# Shaping a minibinder against a fission yeast HAD-like hydrolase

Our target is P8B7.31, a HAD-like hydrolase superfamily protein from *Schizosaccharomyces pombe*. The site is built mostly from loops, with a few helical residues, and mixes aromatic rings with charged side chains.

Target sequence: MVKNIEFPKCVVFDLDYTLWPLWIDTHVTAPFKPSKNDPGVLIDKYGTEICFYSDITGILQELRNQKVTLCVASRTCAPKYAKQALNLMKVPIDGSLKPAIEFFTYVKAWPGSKMDHFKEIHNESGIDYREMVFFDDESRNREVERLGVTFLEKIKKNSLNILSFLKNHMHG

Starting minibinder, 94 residues: GEEAERRMVAALPPEGRALFEEYRAAMDRARDRRLSNRERAKAAEDAEEARQELYSLVMDNKSRYSEEVFDELDALRNAVRAVFGEPPRPRRAQ

Here is the predicted structure of the unmutated complex.
Amino acid sequence: MVKNIEFPKCVVFDLDYTLWPLWIDTHVTAPFKPSKNDPGVLIDKYGTEICFYSDITGILQELRNQKVTLCVASRTCAPKYAKQALNLMKVPIDGSLKPAIEFFTYVKAWPGSKMDHFKEIHNESGIDYREMVFFDDESRNREVERLGVTFLEKIKKNSLNILSFLKNHMHG
Amino acid sequence: GEEAERRMVAALPPEGRALFEEYRAAMDRARDRRLSNRERAKAAEDAEEARQELYSLVMDNKSRYSEEVFDELDALRNAVRAVFGEPPRPRRAQ
């Protein structure tokens, strides 16, 4: 039975090629700094830009408005730099520019199977796995379905289907 | 391989050799199956941090280093990934 009119209690996002079009452990070199023209765009040591896909901030805002708990689950080998990037990106949250990391209640980043990331989120939040939706660009991470999490494979080029998919699946 | 790694290390200044030793010590811990997965993950993070500092050192003076050195820096990143069964990634362009 398709759930009617409800957003999930929790949405978990992968980072690389889900929120931003890069591998943070490969394509960029710290330190990062905000761009002068757009505080939501970072520039790495050698001039490479780091920013969310164009629709991501709006998606996170809408989910936040719907009281959805937002989390990150990342297998990156560079978790310090991933967290640094999220902390330095300034995006509109609740009407003012704030570090993007403030969208997320839990940021779980370390290499290896995401089963452990989800177990930590579950244990710390008390949220049932069946109330969690996970967006990730890699099919291998579908293993979290064994916990009861709804896995949704994000196509790298089109972040718009996150909200469209949630609206379609959450309406009966 | 080992031979290309030795050639890279020999080309590094003392600061770079120290960073490589930090990388190697952290990789020993990341590969130590007696440690928990979280301890090994922290060691891998330490290894990648040392590697990125080494990359910055080399890149800041890139005209002094061959493409083989950048290939080896990439191999060090892929070695960190391999500890956790992660596939290799293409080398970053310089």

Every structure and outcome here is a computed prediction, and none has been tested by experiment.

At the start, the binder's third helix runs past the target's Trp110, Pro111, Lys80 and Tyr81 to Lys45 and Tyr46. Its fourth helix meets target Asp25, Thr26 and Cys77, and the tail that follows reaches target Arg75, Arg140 and Trp23.

## The two helices and the tail

Is this binder improved by p.Arg77Tyr in helix 4 together with p.Arg89Met in the tail? It appears not; predicted binding worsens. Tyr77 keeps the contact with target Thr26, adds Trp23 and hydrogen-bonds to Asp25, while Met89 still lies against Trp23. But Asp25 loses its salt bridges to binder positions 89 and 81, and neutral contacts may be poor compensation.

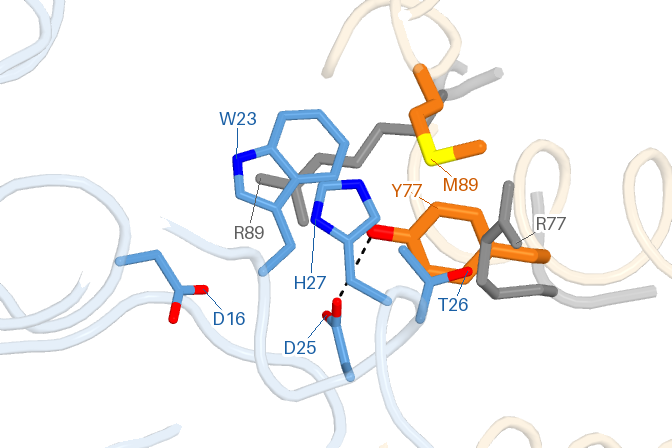
The substitutions p.Arg89Met and p.Arg77Tyr, with old side chains gray, new ones orange, and target residues including Trp23, Asp25 and Thr26 blue. Throughout, dashed lines are the polar contacts of just the one model drawn; the text counts only contacts that most of the models share.

Do p.Glu45Asp in helix 3 and p.Arg92Phe in the tail make a better binder? No, a worse one is predicted. Asp45 preserves the hydrogen bond to the backbone of target Lys80. Phe92, however, only grazes target His27, whereas arginine hydrogen-bonds to His27, Thr29 and Thr48 and pairs with Asp44. That loss is the likelier cause, though the pair cannot be separated.

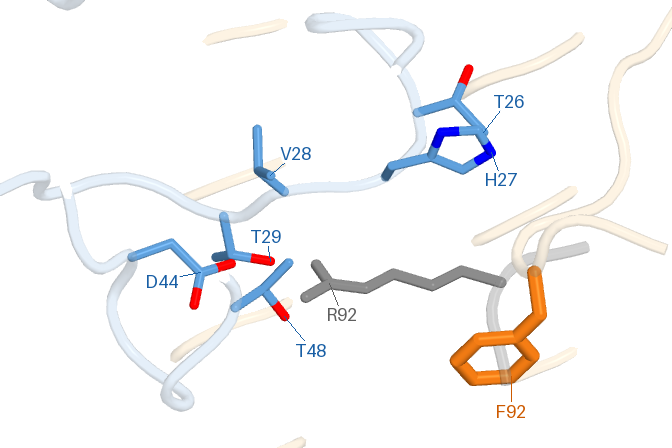
The substitution p.Arg92Phe with target His27, Thr29, Asp44 and Thr48.

How does a candidate with p.Glu49Asp and p.Gln52Tyr, both in helix 3, compare with the best design so far? Its predicted affinity falls far short. Asp49 keeps the salt bridge to target Lys80 but leaves Tyr81. Tyr52 touches Tyr81, as glutamine does, and also reaches target Val28, Thr29 and Ala30. Hydrogen bonds disappear elsewhere along the helix, so perhaps it sits less comfortably.

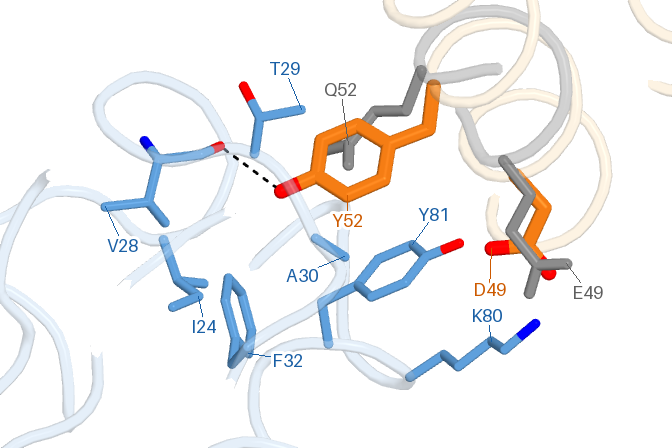
The substitutions p.Gln52Tyr and p.Glu49Asp with target Val28, Thr29, Ala30, Lys80 and Tyr81.

Judge p.Tyr55Phe and p.Met59Arg in helix 3, with p.Glu86Leu in the tail: does binding drop? No, in the prediction it holds steady. Position 55 remains at the fringe, and Arg59 rests on target Tyr46 as methionine does. Leu86 trades salt bridges with target Arg75 and Arg140 for simple contact with Arg75. Gains and losses may be cancelling, and we keep the starting design.

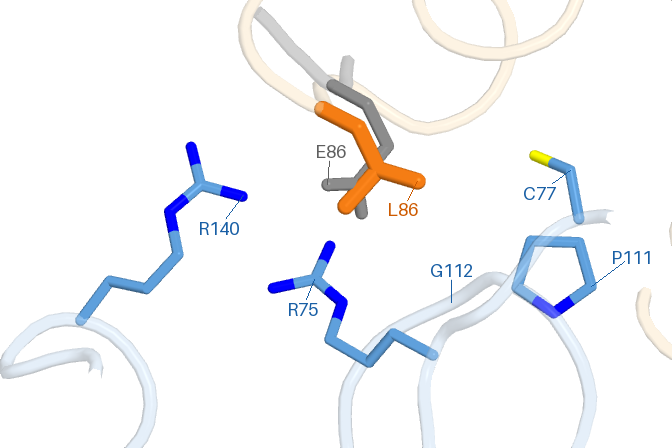
The substitution p.Glu86Leu with target Arg75 and Arg140.

## Helix 3 along target Lys45, Tyr46 and Tyr81

Is p.Asp60Ala deleterious to binding? Yes, it is predicted to be severely so. The binder's Asp60 forms a salt bridge with target Lys45 and a hydrogen bond with Tyr46. Alanine's methyl group can do neither and finds no lasting contact, which suggests that the carboxylate anchors this end of the helix.

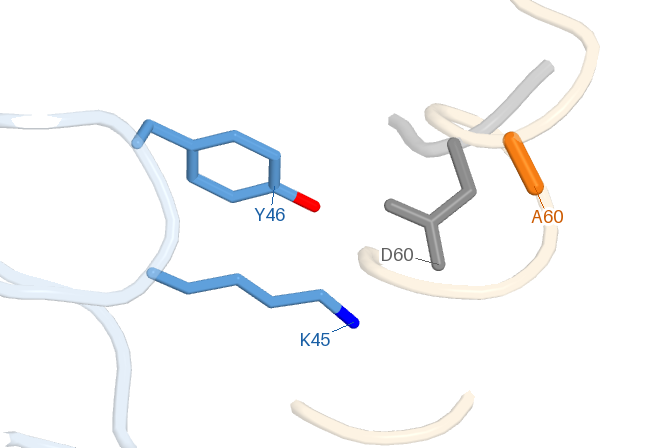
The substitution p.Asp60Ala with target Lys45 and Tyr46.

Is the binder improved by p.Asp60Glu? It appears not; modelled binding worsens sharply. Glutamate still pairs with target Lys45, but the hydrogen bond to Tyr46 is gone. Charge alone seems insufficient: the extra methylene probably puts the carboxylate where it cannot serve both partners.

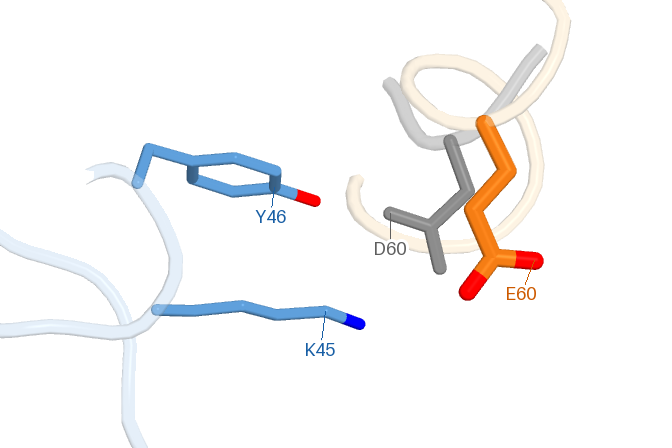
The substitution p.Asp60Glu with target Lys45 and Tyr46.

Does p.Gln52Ile make this a better binder? No, a far worse one is expected. Glutamine lies against target Tyr81, while isoleucine only brushes that ring, Thr29 and Ala30. A side chain that branches close to the backbone may lack the reach and flexibility this spot needs.

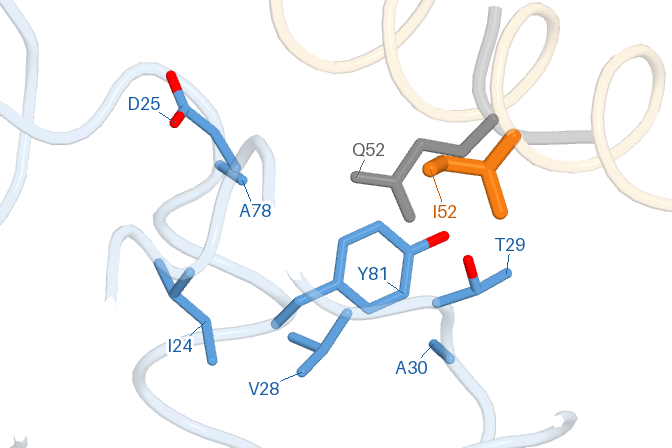
The substitution p.Gln52Ile with target Thr29, Ala30 and Tyr81.

How does p.Gln52Leu, joined by p.Glu86Tyr and p.Arg92Ala in the tail, compare with the best design so far? It falls far below it in computed affinity. Leu52 retains contact with target Tyr81 but has no polar amide. Tyr86 replaces its position's salt bridges with hydrogen bonds and packing around target Arg75, and Ala92 gives up arginine's polar network. We cannot assign the loss to any one substitution.

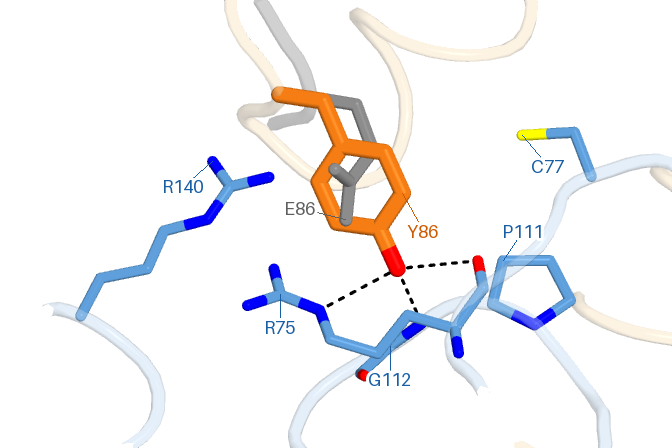
The substitution p.Glu86Tyr with target Arg75, Cys77, Pro111 and Gly112.

## Helix 4 and the tail near target Trp23 and Thr26

Consider p.Arg77Leu: does binding drop? Yes, the prediction is that it does. Both side chains touch target Thr26, so the local contact does not explain the result. One possibility is that a polar residue better suits the neighbourhood of the target's acidic Asp25.

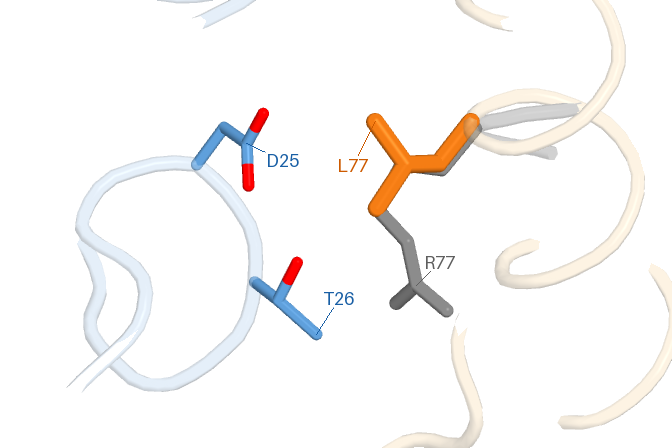
The substitution p.Arg77Leu with target Asp25 and Thr26.

Is the combination of p.Val80Trp, p.Glu86Trp and p.Arg89Tyr deleterious? Yes, predicted binding suffers greatly. Beforehand, Val80 in helix 4 sits against target Cys77, while the tail's Glu86 and Arg89 make salt bridges. This candidate cannot be placed reliably on the target, so we have no new contacts to read. Added bulk and lost charge pairing are only plausible guesses.

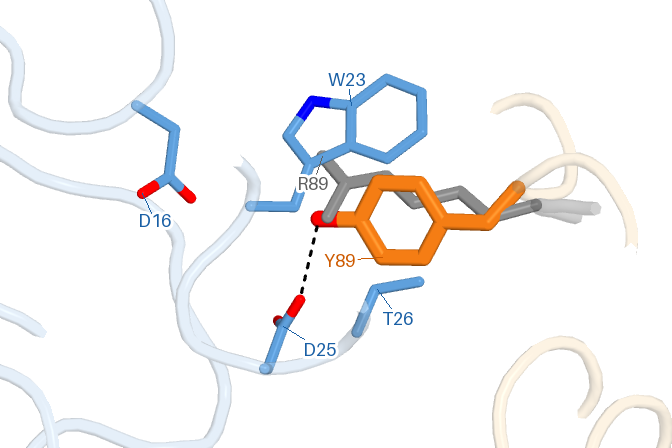
The substitution p.Arg89Tyr with target Asp16, Trp23, Asp25 and Thr26.

## The patches at target Tyr46 and Arg75

Is the binder, still at its starting sequence, improved by p.Met59Arg alone? It appears so; predicted binding strengthens, and this becomes the best design so far. Old and new side chains both lean from helix 3 onto target Tyr46. Arginine's positive charge could interact favourably with the aromatic ring, but the contacts themselves do not establish why it helps.

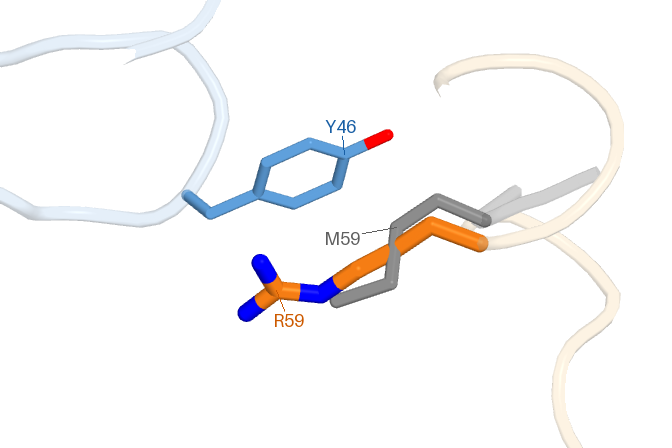
The substitution p.Met59Arg with target Tyr46.

With Arg59 carried forward, does p.Glu86Ile make a better binder? No, it is modelled as a worse one. Here the binder's Glu86 pairs with target Arg75 and Arg140 and hydrogen-bonds to the Gly112 backbone. Isoleucine merely skims the patch, apparently surrendering those interactions with little in return.

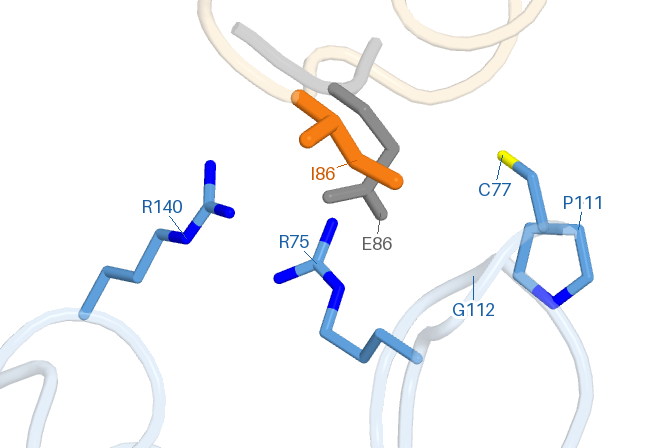
The substitution p.Glu86Ile with target Arg75, Gly112 and Arg140.

How does p.Arg77Asn with p.Glu86Leu compare with the best design so far? It matches it closely in predicted affinity and is not kept. Asn77 stays against target Thr26 and adds hydrogen bonds to it and to the Asp25 backbone. Leu86 loses the salt bridges but still lies along target Arg75. Either the new bonds compensate, or leucine fits here better than isoleucine; this candidate cannot tell us which.

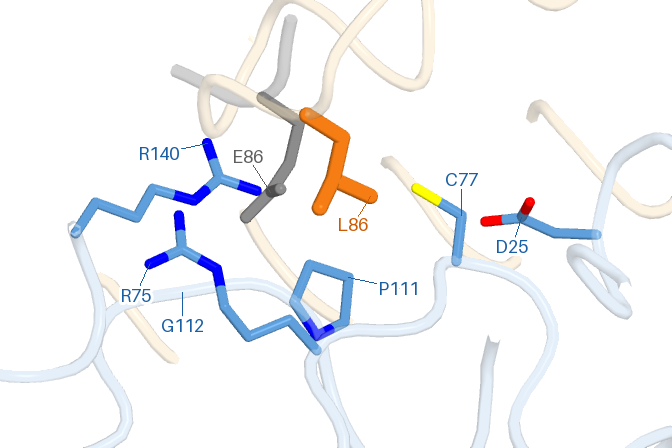
The substitution p.Glu86Leu with target Arg75, Cys77 and Arg140.

## The target's Arg75–Tyr81 stretch and Pro111 loop

Judge p.Glu48Phe with p.Ser56Ala, both in helix 3: does binding drop? No, it is predicted to climb, and both are carried forward. Glu48 hardly reaches the target, whereas Phe48 settles against Asp25, Ala78 and Tyr81. Ala56 exchanges hydrogen bonds with target Lys45 and Tyr46 for packing against Lys45. Filling space and removing a negative charge near Asp25 could explain the gain, although neither substitution is tested alone.

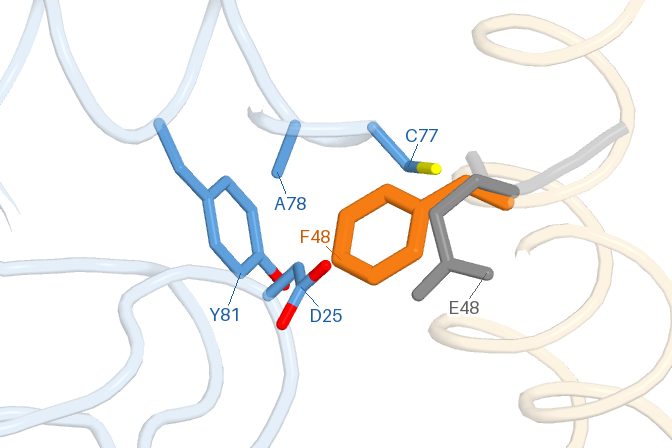
The substitution p.Glu48Phe with target Asp25, Cys77, Ala78 and Tyr81.

Are p.Glu86Thr and p.Pro87Gln in the tail deleterious? No, together they are computed to be neutral, and we leave them behind. Thr86 offers a hydrogen bond to target Arg140 in place of the salt bridges, and position 87 stays marginal. A negative charge at position 86 therefore seems dispensable.

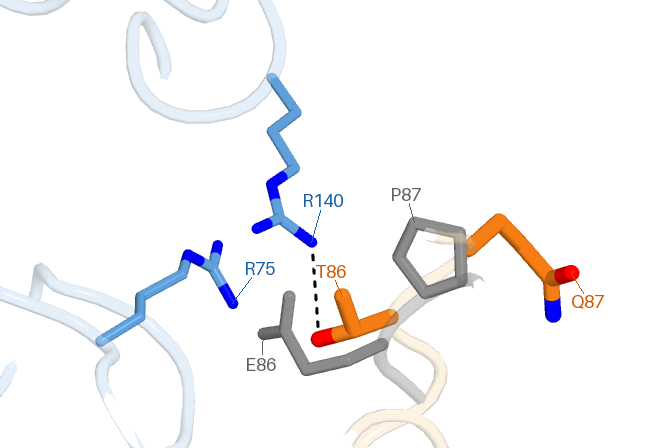
The substitutions p.Glu86Thr and p.Pro87Gln with target Arg75 and Arg140.

Is the binder improved by p.Glu45Ile, p.Ala56Ser and p.Glu86Tyr? It appears so, with a slight predicted gain, and all three are kept. Ile45 gives up the hydrogen bond to the target's Lys80 backbone and nestles against Pro79 and Pro111, suitable partners for a nonpolar side chain. The restored Ser56 makes only glancing contact. Tyr86 loses the salt bridges, but lies against target Arg75, Cys77 and Pro111 and hydrogen-bonds to Arg75 and the Gly112 backbone. The credit belongs to the group.

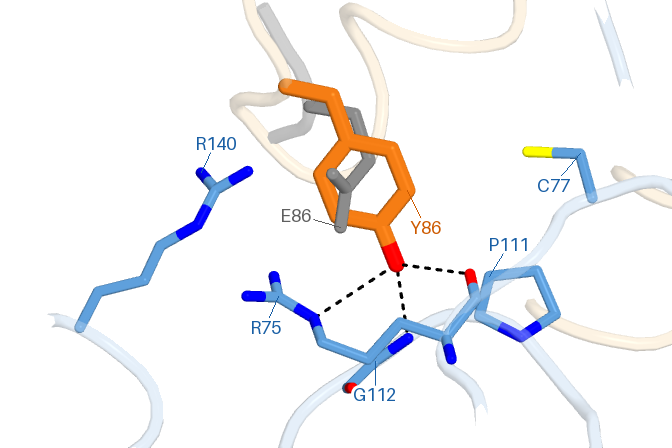
The substitution p.Glu86Tyr with target Arg75, Cys77, Pro111, Gly112 and Arg140.

Does p.Phe84Tyr in helix 4 make a better binder? No, predicted binding is about the same, so phenylalanine stays. Phe84 touches target Pro111 and Gly112, while Tyr84 keeps only Pro111. The binder shifts, and its Tyr86 trades hydrogen bonds with target Arg75 and Gly112 for packing against Gly112 and Ser113 and a backbone hydrogen bond to Arg140. The exchange seems roughly even.

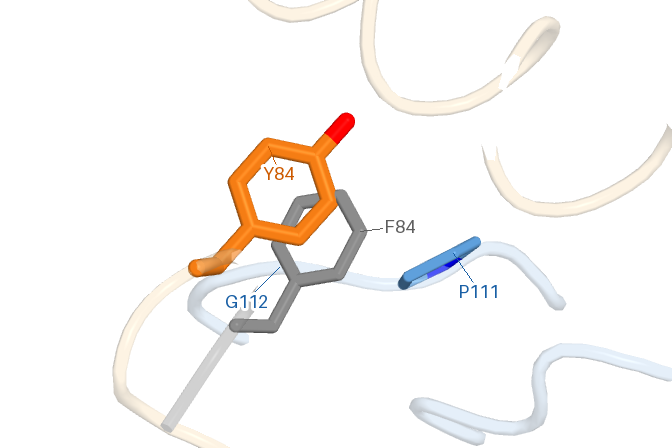
The substitution p.Phe84Tyr with target Pro111 and Gly112.

## The whole interface

The best design overall carries p.Glu45Ile, p.Glu48Phe, p.Met59Arg and p.Glu86Tyr. It is predicted to bind far better than the starting design, and its interface is modelled with confidence.

Final sequence: GEEAERRMVAALPPEGRALFEEYRAAMDRARDRRLSNRERAKAAIDAFEARQELYSLVRDNKSRYSEEVFDELDALRNAVRAVFGYPPRPRRAQ

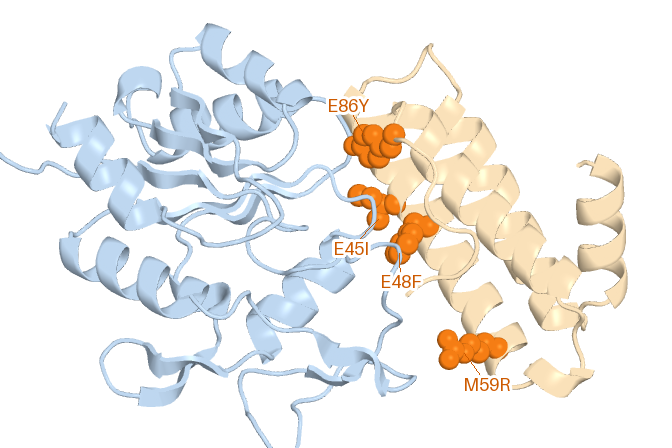
The final complex, with the target pale blue, the binder pale orange, and side chains that differ from the start as orange spheres.

So what does this target want? Along the binder's third helix, the predictions favor aspartate at 60 for target Lys45 and Tyr46, arginine at 59 against Tyr46, and glutamine at 52 against Tyr81. Single substitutions support each of these. They also favor nonpolar side chains at 45 and 48, with isoleucine on the target's prolines and phenylalanine beside Ala78 and Tyr81, though that evidence comes from combinations. Binder Arg38 and Glu49 supply salt bridges to target Glu120 and Lys80.

In helix 4 and the tail, the favored design keeps Arg77, Arg81 and Arg89 around target Asp25 and Thr26, with Val80 on target Cys77, Phe84 on Pro111 and Pro90 on Trp23. Position 86 seems to accept several chemistries, provided the side chain engages the patch around target Arg75 and Arg140, as glutamate and tyrosine do.

The predictions argue against removing or lengthening the acid at 60, against isoleucine at 52 or 86 and leucine at 77, and against placing large aromatics at 80, 86 and 89 together.